The target is an Activator of Hsp90 ATPase homologue 1/2-like C-terminal domain-containing protein from Micrococcales, possibly one domain of it: MSENHVARATVRIPAPAETVWDTLVDPEATWMMGARVSSTYVVGVPITFHGEWEGKPFEDHGEILEVDRPRRLHYTHYSPLSGQPDTPENYHHLTFTFEEHDGSTEVTLEQDGNGSPEEAEHATANWEQVLAALRDAVAPDAEAGSPT

The starting binder is a nanobody (VHH) of 125 residues: DVQLVESGGGLVNPGGSLRLSCAASGRTFSDYIFGWFRQAPGKEREFVVAIDRGGITLDAVSLEGRFTISRDNAKNTVYLQINSLRPEDTAVYYCASGSGEFGFMFPVPSGYLYWGQGTLVTVSS

The site on the target combines hydrophobic and aromatic residues (M32, M33, W53, F58, L81, L94 and W127) with polar and charged ones (K56, D60, S82, H92, E118 and E119). The binder meets it mainly through CDR3, with support from CDR1, CDR2 and the framework. Numbering runs sequentially along each chain and follows no antibody scheme. All structures and changes in binding are computed, not measured.

Each trial edits the running best, initially the starting binder. Because the edits come in pairs, an outcome belongs to both together.

## Trial 1: L58I/G103S

The L58I/G103S form of the binder is predicted to grip the target far less tightly. The binder's G103 makes backbone hydrogen bonds to target D60 and S79, whereas serine only brushes L81 and N126. Binder residue 58 trades target K56 for L81, the pose shifts, and hydrogen bonds to target E119 and Q111 disappear. Serine may disturb a loop shape that glycine adopts easily. Neither edit is kept.

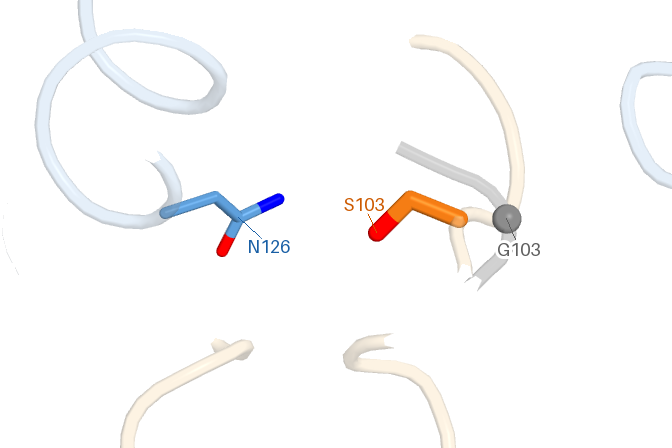
G103S near target N126, with the old binder laid onto the new pose, the old side chain gray, the new one orange and target residues blue. These views use one predicted model apiece and draw its polar contacts as dashes; a bond that most other predictions lack is treated as absent in the text.

## Trial 2: D52E/M105F

Compared with the running best, the D52E/M105F variant is predicted to bind better. The binder's F105 lies against target M33 and N126, as methionine did, and its broad, rigid ring may fill that surface more fully. Binder E52 keeps target G83 but leaves S82, which now forms a backbone-to-backbone hydrogen bond with binder G100. Binder E101 also gains a hydrogen bond to target H92. Both edits are carried forward.

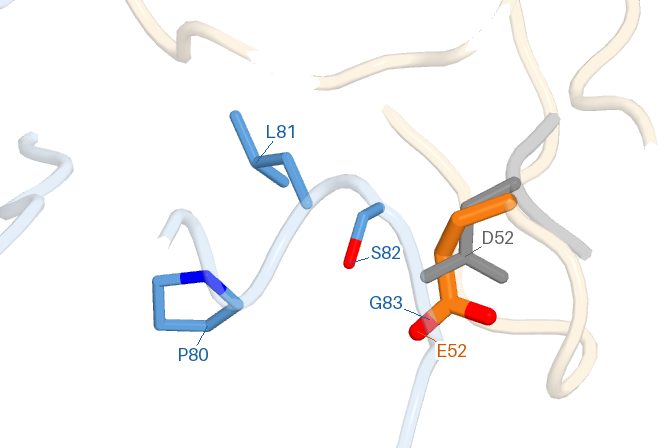
D52E beside target P80, L81, S82 and G83.

## Trial 3: F105I/Y114H

Against the running best, F105I/Y114H loses heavily on predicted affinity. The binder's I105 still meets target M33 but no longer N126, suggesting that a short, branched side chain cannot span both. Binder H114 only grazes target E118, where tyrosine rested, and binder F102 loses target L94. The pair is discarded.

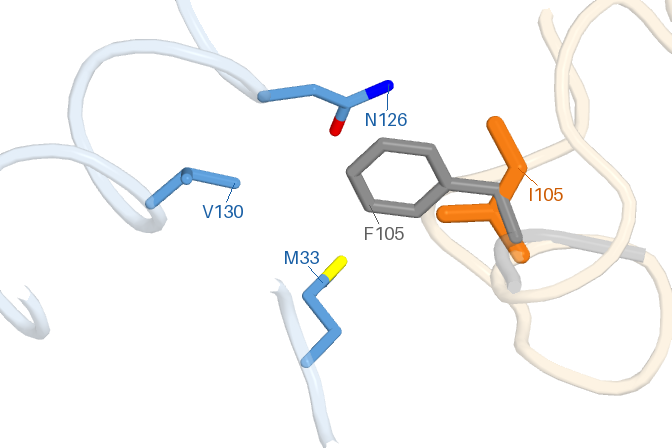
F105I with target M33, N126 and V130.

## Trial 4: R27M/Y114L

R27M/Y114L in the binder greatly weakens modelled binding to the target. Neutral methionine cannot replace the salt bridge from binder R27 to target E119, and leucine gives up the contact of binder Y114 with target E118. Binder L113 also leaves E118. A looser hold on this acidic stretch of helix probably explains the loss, and the running best stands.

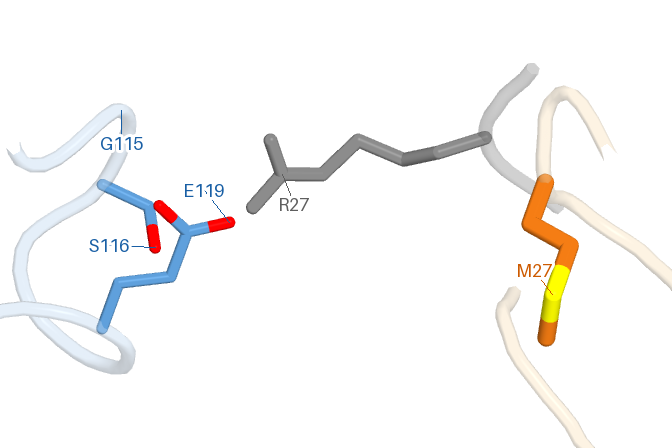
R27M with target G115, S116 and E119.

## Trial 5: G103L/L113M

The prediction for G103L/L113M is a large loss in affinity. The binder's M113 retains leucine's partners, target E118, E119 and H122. Binder L103 keeps the backbone hydrogen bond to target D60, loses the one to S79, and presses against F58, E59, D60 and L81. Meanwhile, binder F104 loses target F58, so the added bulk may displace a useful neighbor. Both edits are dropped.

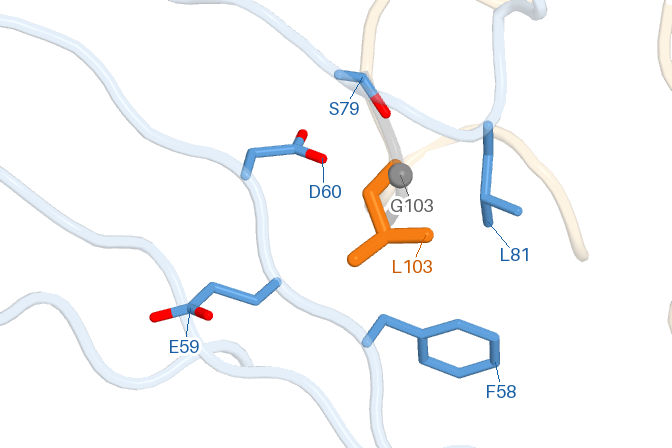
G103L among target F58, E59, D60, S79 and L81.

## Trial 6: L58T/D59E

The L58T/D59E form is expected to grip the target about as tightly as the running best. Binder residue 58 moves from target K56 to W53. The binder's E59 loses both the salt bridge and the backbone hydrogen bond that aspartate made to target K56. The contacts do not explain why this costs so little, although salt bridges often contribute little where water competes for the charges. The running best is unchanged.

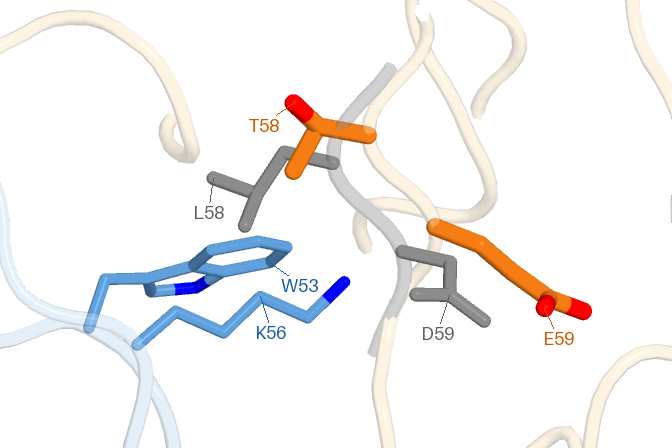
L58T/D59E beside target W53 and K56.

## Trial 7: F102A/F106L

Set against the running best, F102A/F106L has far worse computed binding. The binder's F102 nestles among target H77, L94, Q111 and W127, while alanine makes only glancing contacts. Binder L106 still meets target L81, as phenylalanine did. The likelier cause is therefore the emptied pocket around binder residue 102. Neither edit is retained.

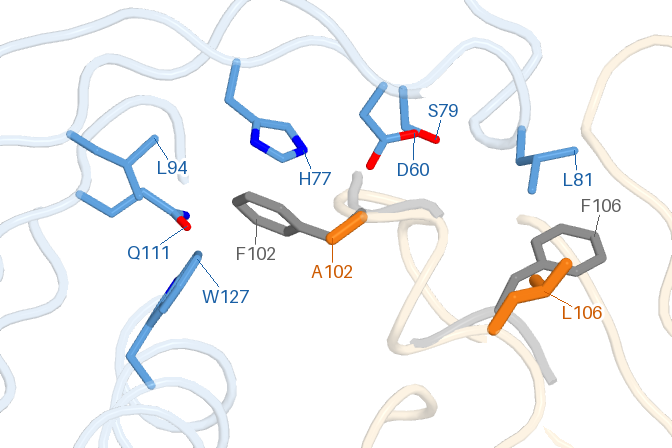
F102A/F106L with target D60, H77, S79, L81, L94, Q111 and W127.

## Trial 8: R53K/F105H

The R53K/F105H variant loses to the running best on predicted affinity by a wide margin. The binder's K53 stays against target S82, G83 and Q84 but lacks arginine's hydrogen bond to the S82 backbone. Binder H105 keeps target M33 and N126, though its smaller, more polar ring may suit the methionine less well. Either change could matter, and both are discarded.

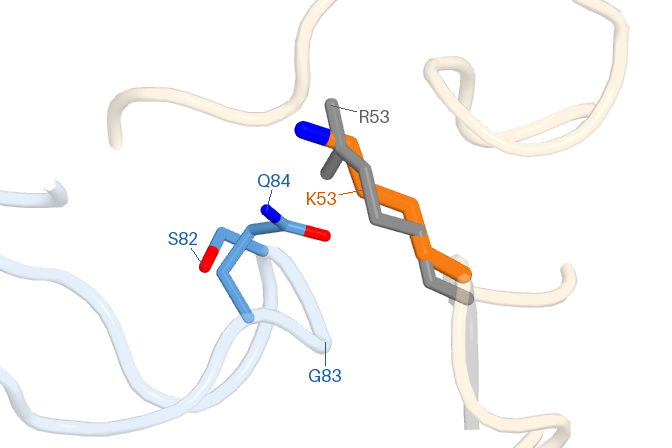
R53K beside target S82, G83 and Q84.

## Trial 9: E101S/F106Y

E101S/F106Y in the binder strengthens predicted binding. The binder's S101 preserves the hydrogen bond to target H92 while giving up the one to Q111, and binder Y106 rests on target L81 as phenylalanine did. No new contact explains the gain. One possibility is that a small neutral side chain costs less than glutamate to withdraw from water. Both edits join D52E/M105F in the running best.

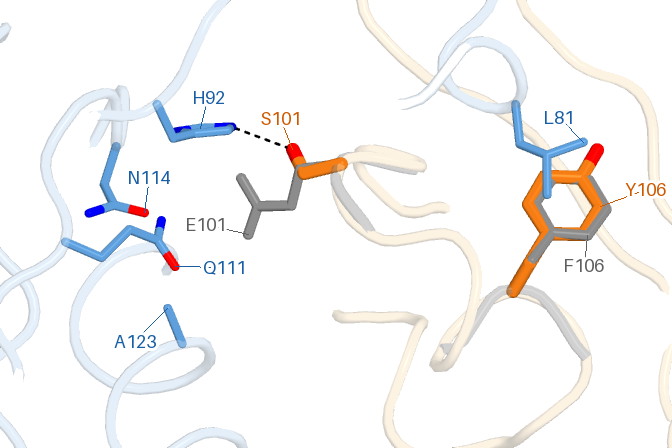
E101S/F106Y with target L81, H92, Q111, N114 and A123.

## Trial 10: G111S/L113I

For G111S/L113I, the expectation is a loss in affinity. The binder's S111, like glycine before it, hardly reaches the target. Binder I113 keeps target E119 and H122 but loses E118, and binder S110 loses its backbone hydrogen bond to target N126. New aromatic contacts from binder F104 and F105 apparently do not compensate. The edits are set aside.

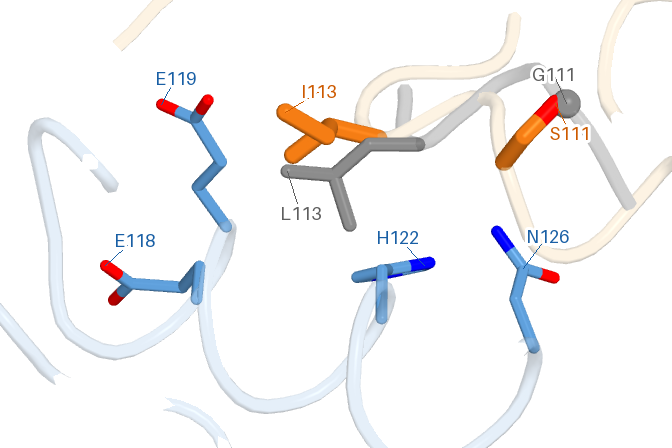
G111S/L113I with target E118, E119, H122 and N126.

## Trial 11: G100Y/Y106D

The G100Y/Y106D form is predicted to hold the target far less tightly. In the running best, binder G100 hydrogen-bonds to the backbone of target S82, and binder Y106 covers target L81. The variant cannot be placed reliably, so its contacts are unknown. Crowding at the former glycine and a charge beside a hydrophobic residue are both plausible faults. The running best stays.

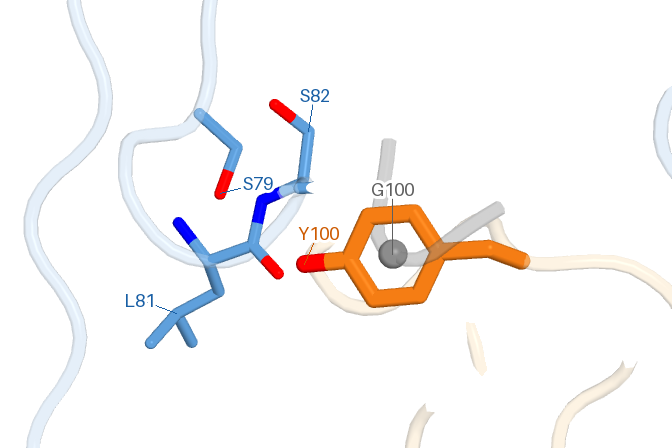
G100Y with target S79, L81 and S82.

## Trial 12: L58Y/P107Y

Weighed against the running best, L58Y/P107Y has better modelled binding. Binder residue 58 moves from target K56 to L81, while binder Y107 takes over proline's contact with target W53, placing one aromatic ring against another. Binder F104 gains target W127, and binder Y106 gains a hydrogen bond to the backbone of target L81. Together these seem to outweigh a lost backbone hydrogen bond from binder V61 to target E54. Both edits are carried forward.

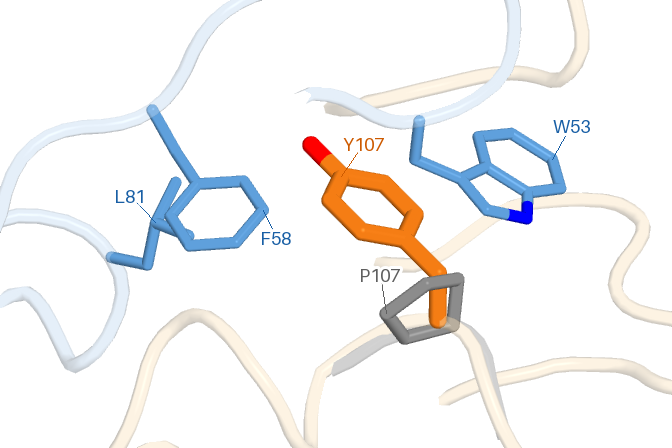
P107Y with target W53, F58 and L81.

## Trial 13: F102W/Y114G

Against the new running best, F102W/Y114G loses badly on computed affinity. The binder's W102 remains among target H77, L94 and W127, reaches F49 and hydrogen-bonds to Q111, but leaves H92. Binder F104 loses target H77 and W127, and binder Y106 loses its hydrogen bond, suggesting that the larger ring unsettles its neighbors. Glycine at binder position 114 removes only a faint contact with target E118 but may loosen the loop. Neither edit is kept.

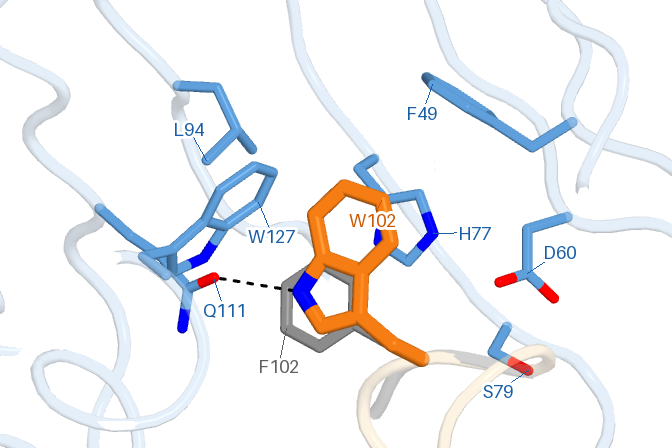
F102W among target F49, D60, H77, S79, L94, Q111 and W127.

## Trial 14: G100W/G103D

G100W/G103D sharply weakens predicted binding to the target. The binder's W100 loses glycine's backbone bond to target S82 and meets H77, H92 and Q111. Binder F102 gives up the latter two, and binder S101 loses its hydrogen bond to target H92. Binder D103 adds hydrogen bonds to target S79 and L81 but brings a negative charge close to D60. Repulsion and crowding probably outweigh the added contacts, and the pair is discarded.

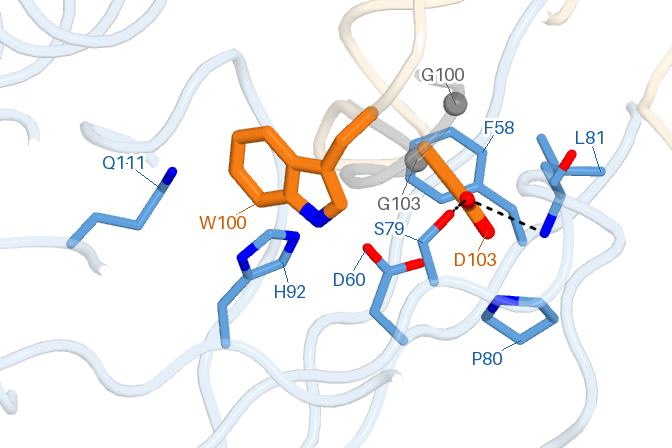
G100W/G103D with target F58, D60, S79, P80, L81, H92 and Q111.

## Trial 15: G103L/Y107S

The forecast for G103L/Y107S is a steep loss in affinity. The binder's L103 touches target W53, F58 and L81 but lacks glycine's backbone hydrogen bond to D60. Binder S107 hydrogen-bonds to target W53, yet offers much less surface than tyrosine. Binder D59 also loses its backbone bond to target K56. As in trial 5, leucine appears to gain contacts at the expense of existing ones. Both edits are dropped.

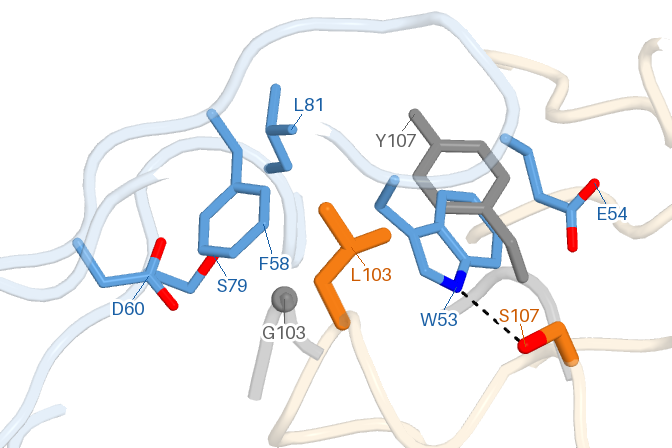
G103L/Y107S with target W53, E54, F58, D60, S79 and L81.

## Trial 16: F102N/Y107W

The F102N/Y107W form is expected to grip the target less tightly. The binder's N102 retains only target H92 from the pocket that phenylalanine filled, and binder F104 loses target M32 and H77. Binder W107 keeps target W53 and adds F58, which may offset part of the cost of a small polar residue in that pocket. The running best is unchanged.

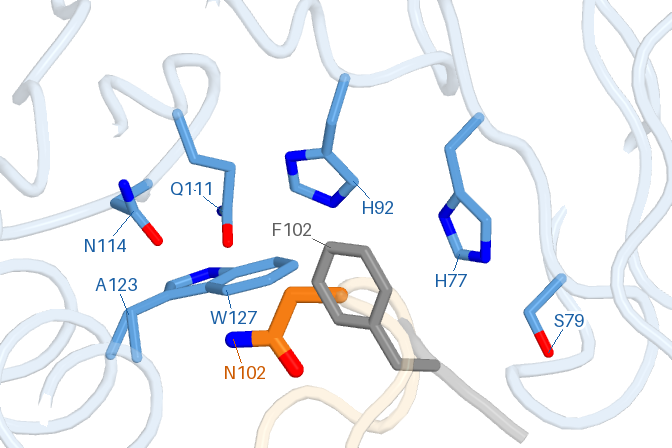
F102N among target H77, S79, H92, Q111, N114, A123 and W127.

## Trial 17: G103A/L113G

Compared with the running best, G103A/L113G has roughly equivalent predicted binding. The binder's A103 preserves the backbone hydrogen bond to target D60 and adds contacts with F58 and L81, so a methyl group seems to fit. Binder G113 gives up leucine's packing against target E118, E119 and H122, while binder Y114 gains a hydrogen bond to E119. Gains and losses may cancel, or both may be small. The edits are not adopted.

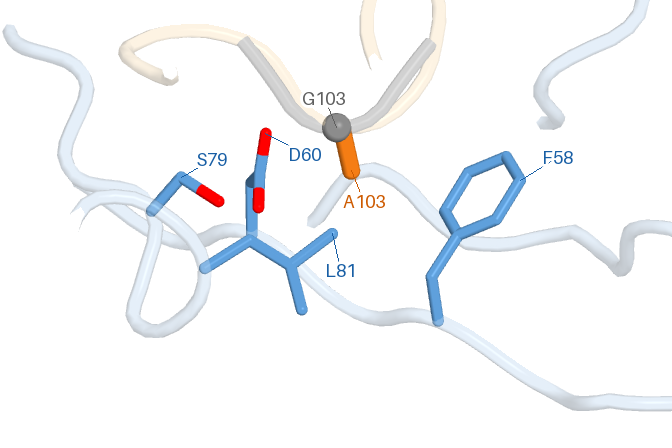
G103A with target F58, D60, S79 and L81.

## The resulting design

The overall best is the design from trial 12, which carries D52E/L58Y/E101S/M105F/F106Y/P107Y and is predicted to bind far better than the starting binder.

Its sequence is: DVQLVESGGGLVNPGGSLRLSCAASGRTFSDYIFGWFRQAPGKEREFVVAIERGGITYDAVSLEGRFTISRDNAKNTVYLQINSLRPEDTAVYYCASGSGSFGFFYYVPSGYLYWGQGTLVTVSS

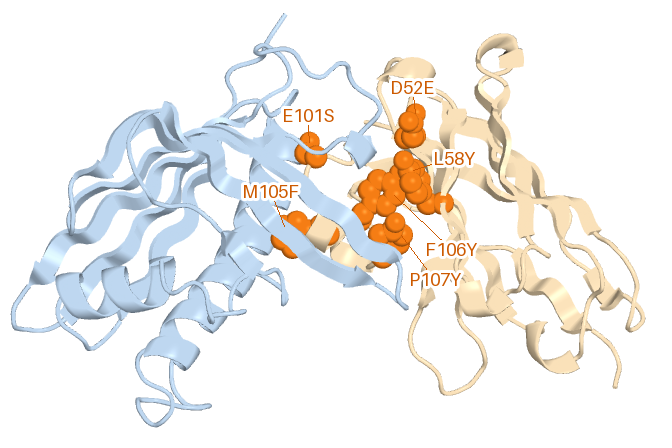
The whole final complex, with the target pale blue, the binder pale orange and the side chains that differ from the start as orange spheres.

## What the target wants from a binder

The predictions favor an aromatic CDR3 with rings of suitable size. Binder F102 fills the pocket formed by target H77, H92, L94, Q111 and W127, and every pair that made it smaller or larger fared worse. Binder F104, never edited, spans target M32, M33, F58 and W127. At binder position 105, designs with phenylalanine against target M33 and N126 are favored over those with methionine, isoleucine or histidine. Tyrosines at binder positions 58, 106 and 107 cover target L81 and W53, and the small, neutral binder S101 bonds to target H92, although no trial isolates their individual contributions.

Around this core, the predictions favor keeping binder G100 and G103, whose backbones bond to target S82 and D60, and binder R27 and R53, which engage target E119 and S82. Alanine appears tolerable at binder position 103, and the contacts of binder D59 and L113 seem more expendable. Binder Y114 is worth retaining, since every pair that replaced it fared far worse.

The changes to avoid are bulk at the binder's two glycine anchors, negative charge beside target D60 or L81, and small or polar replacements for the core phenylalanines. A new contact is of doubtful value when it displaces the neighbors that already carry the interface.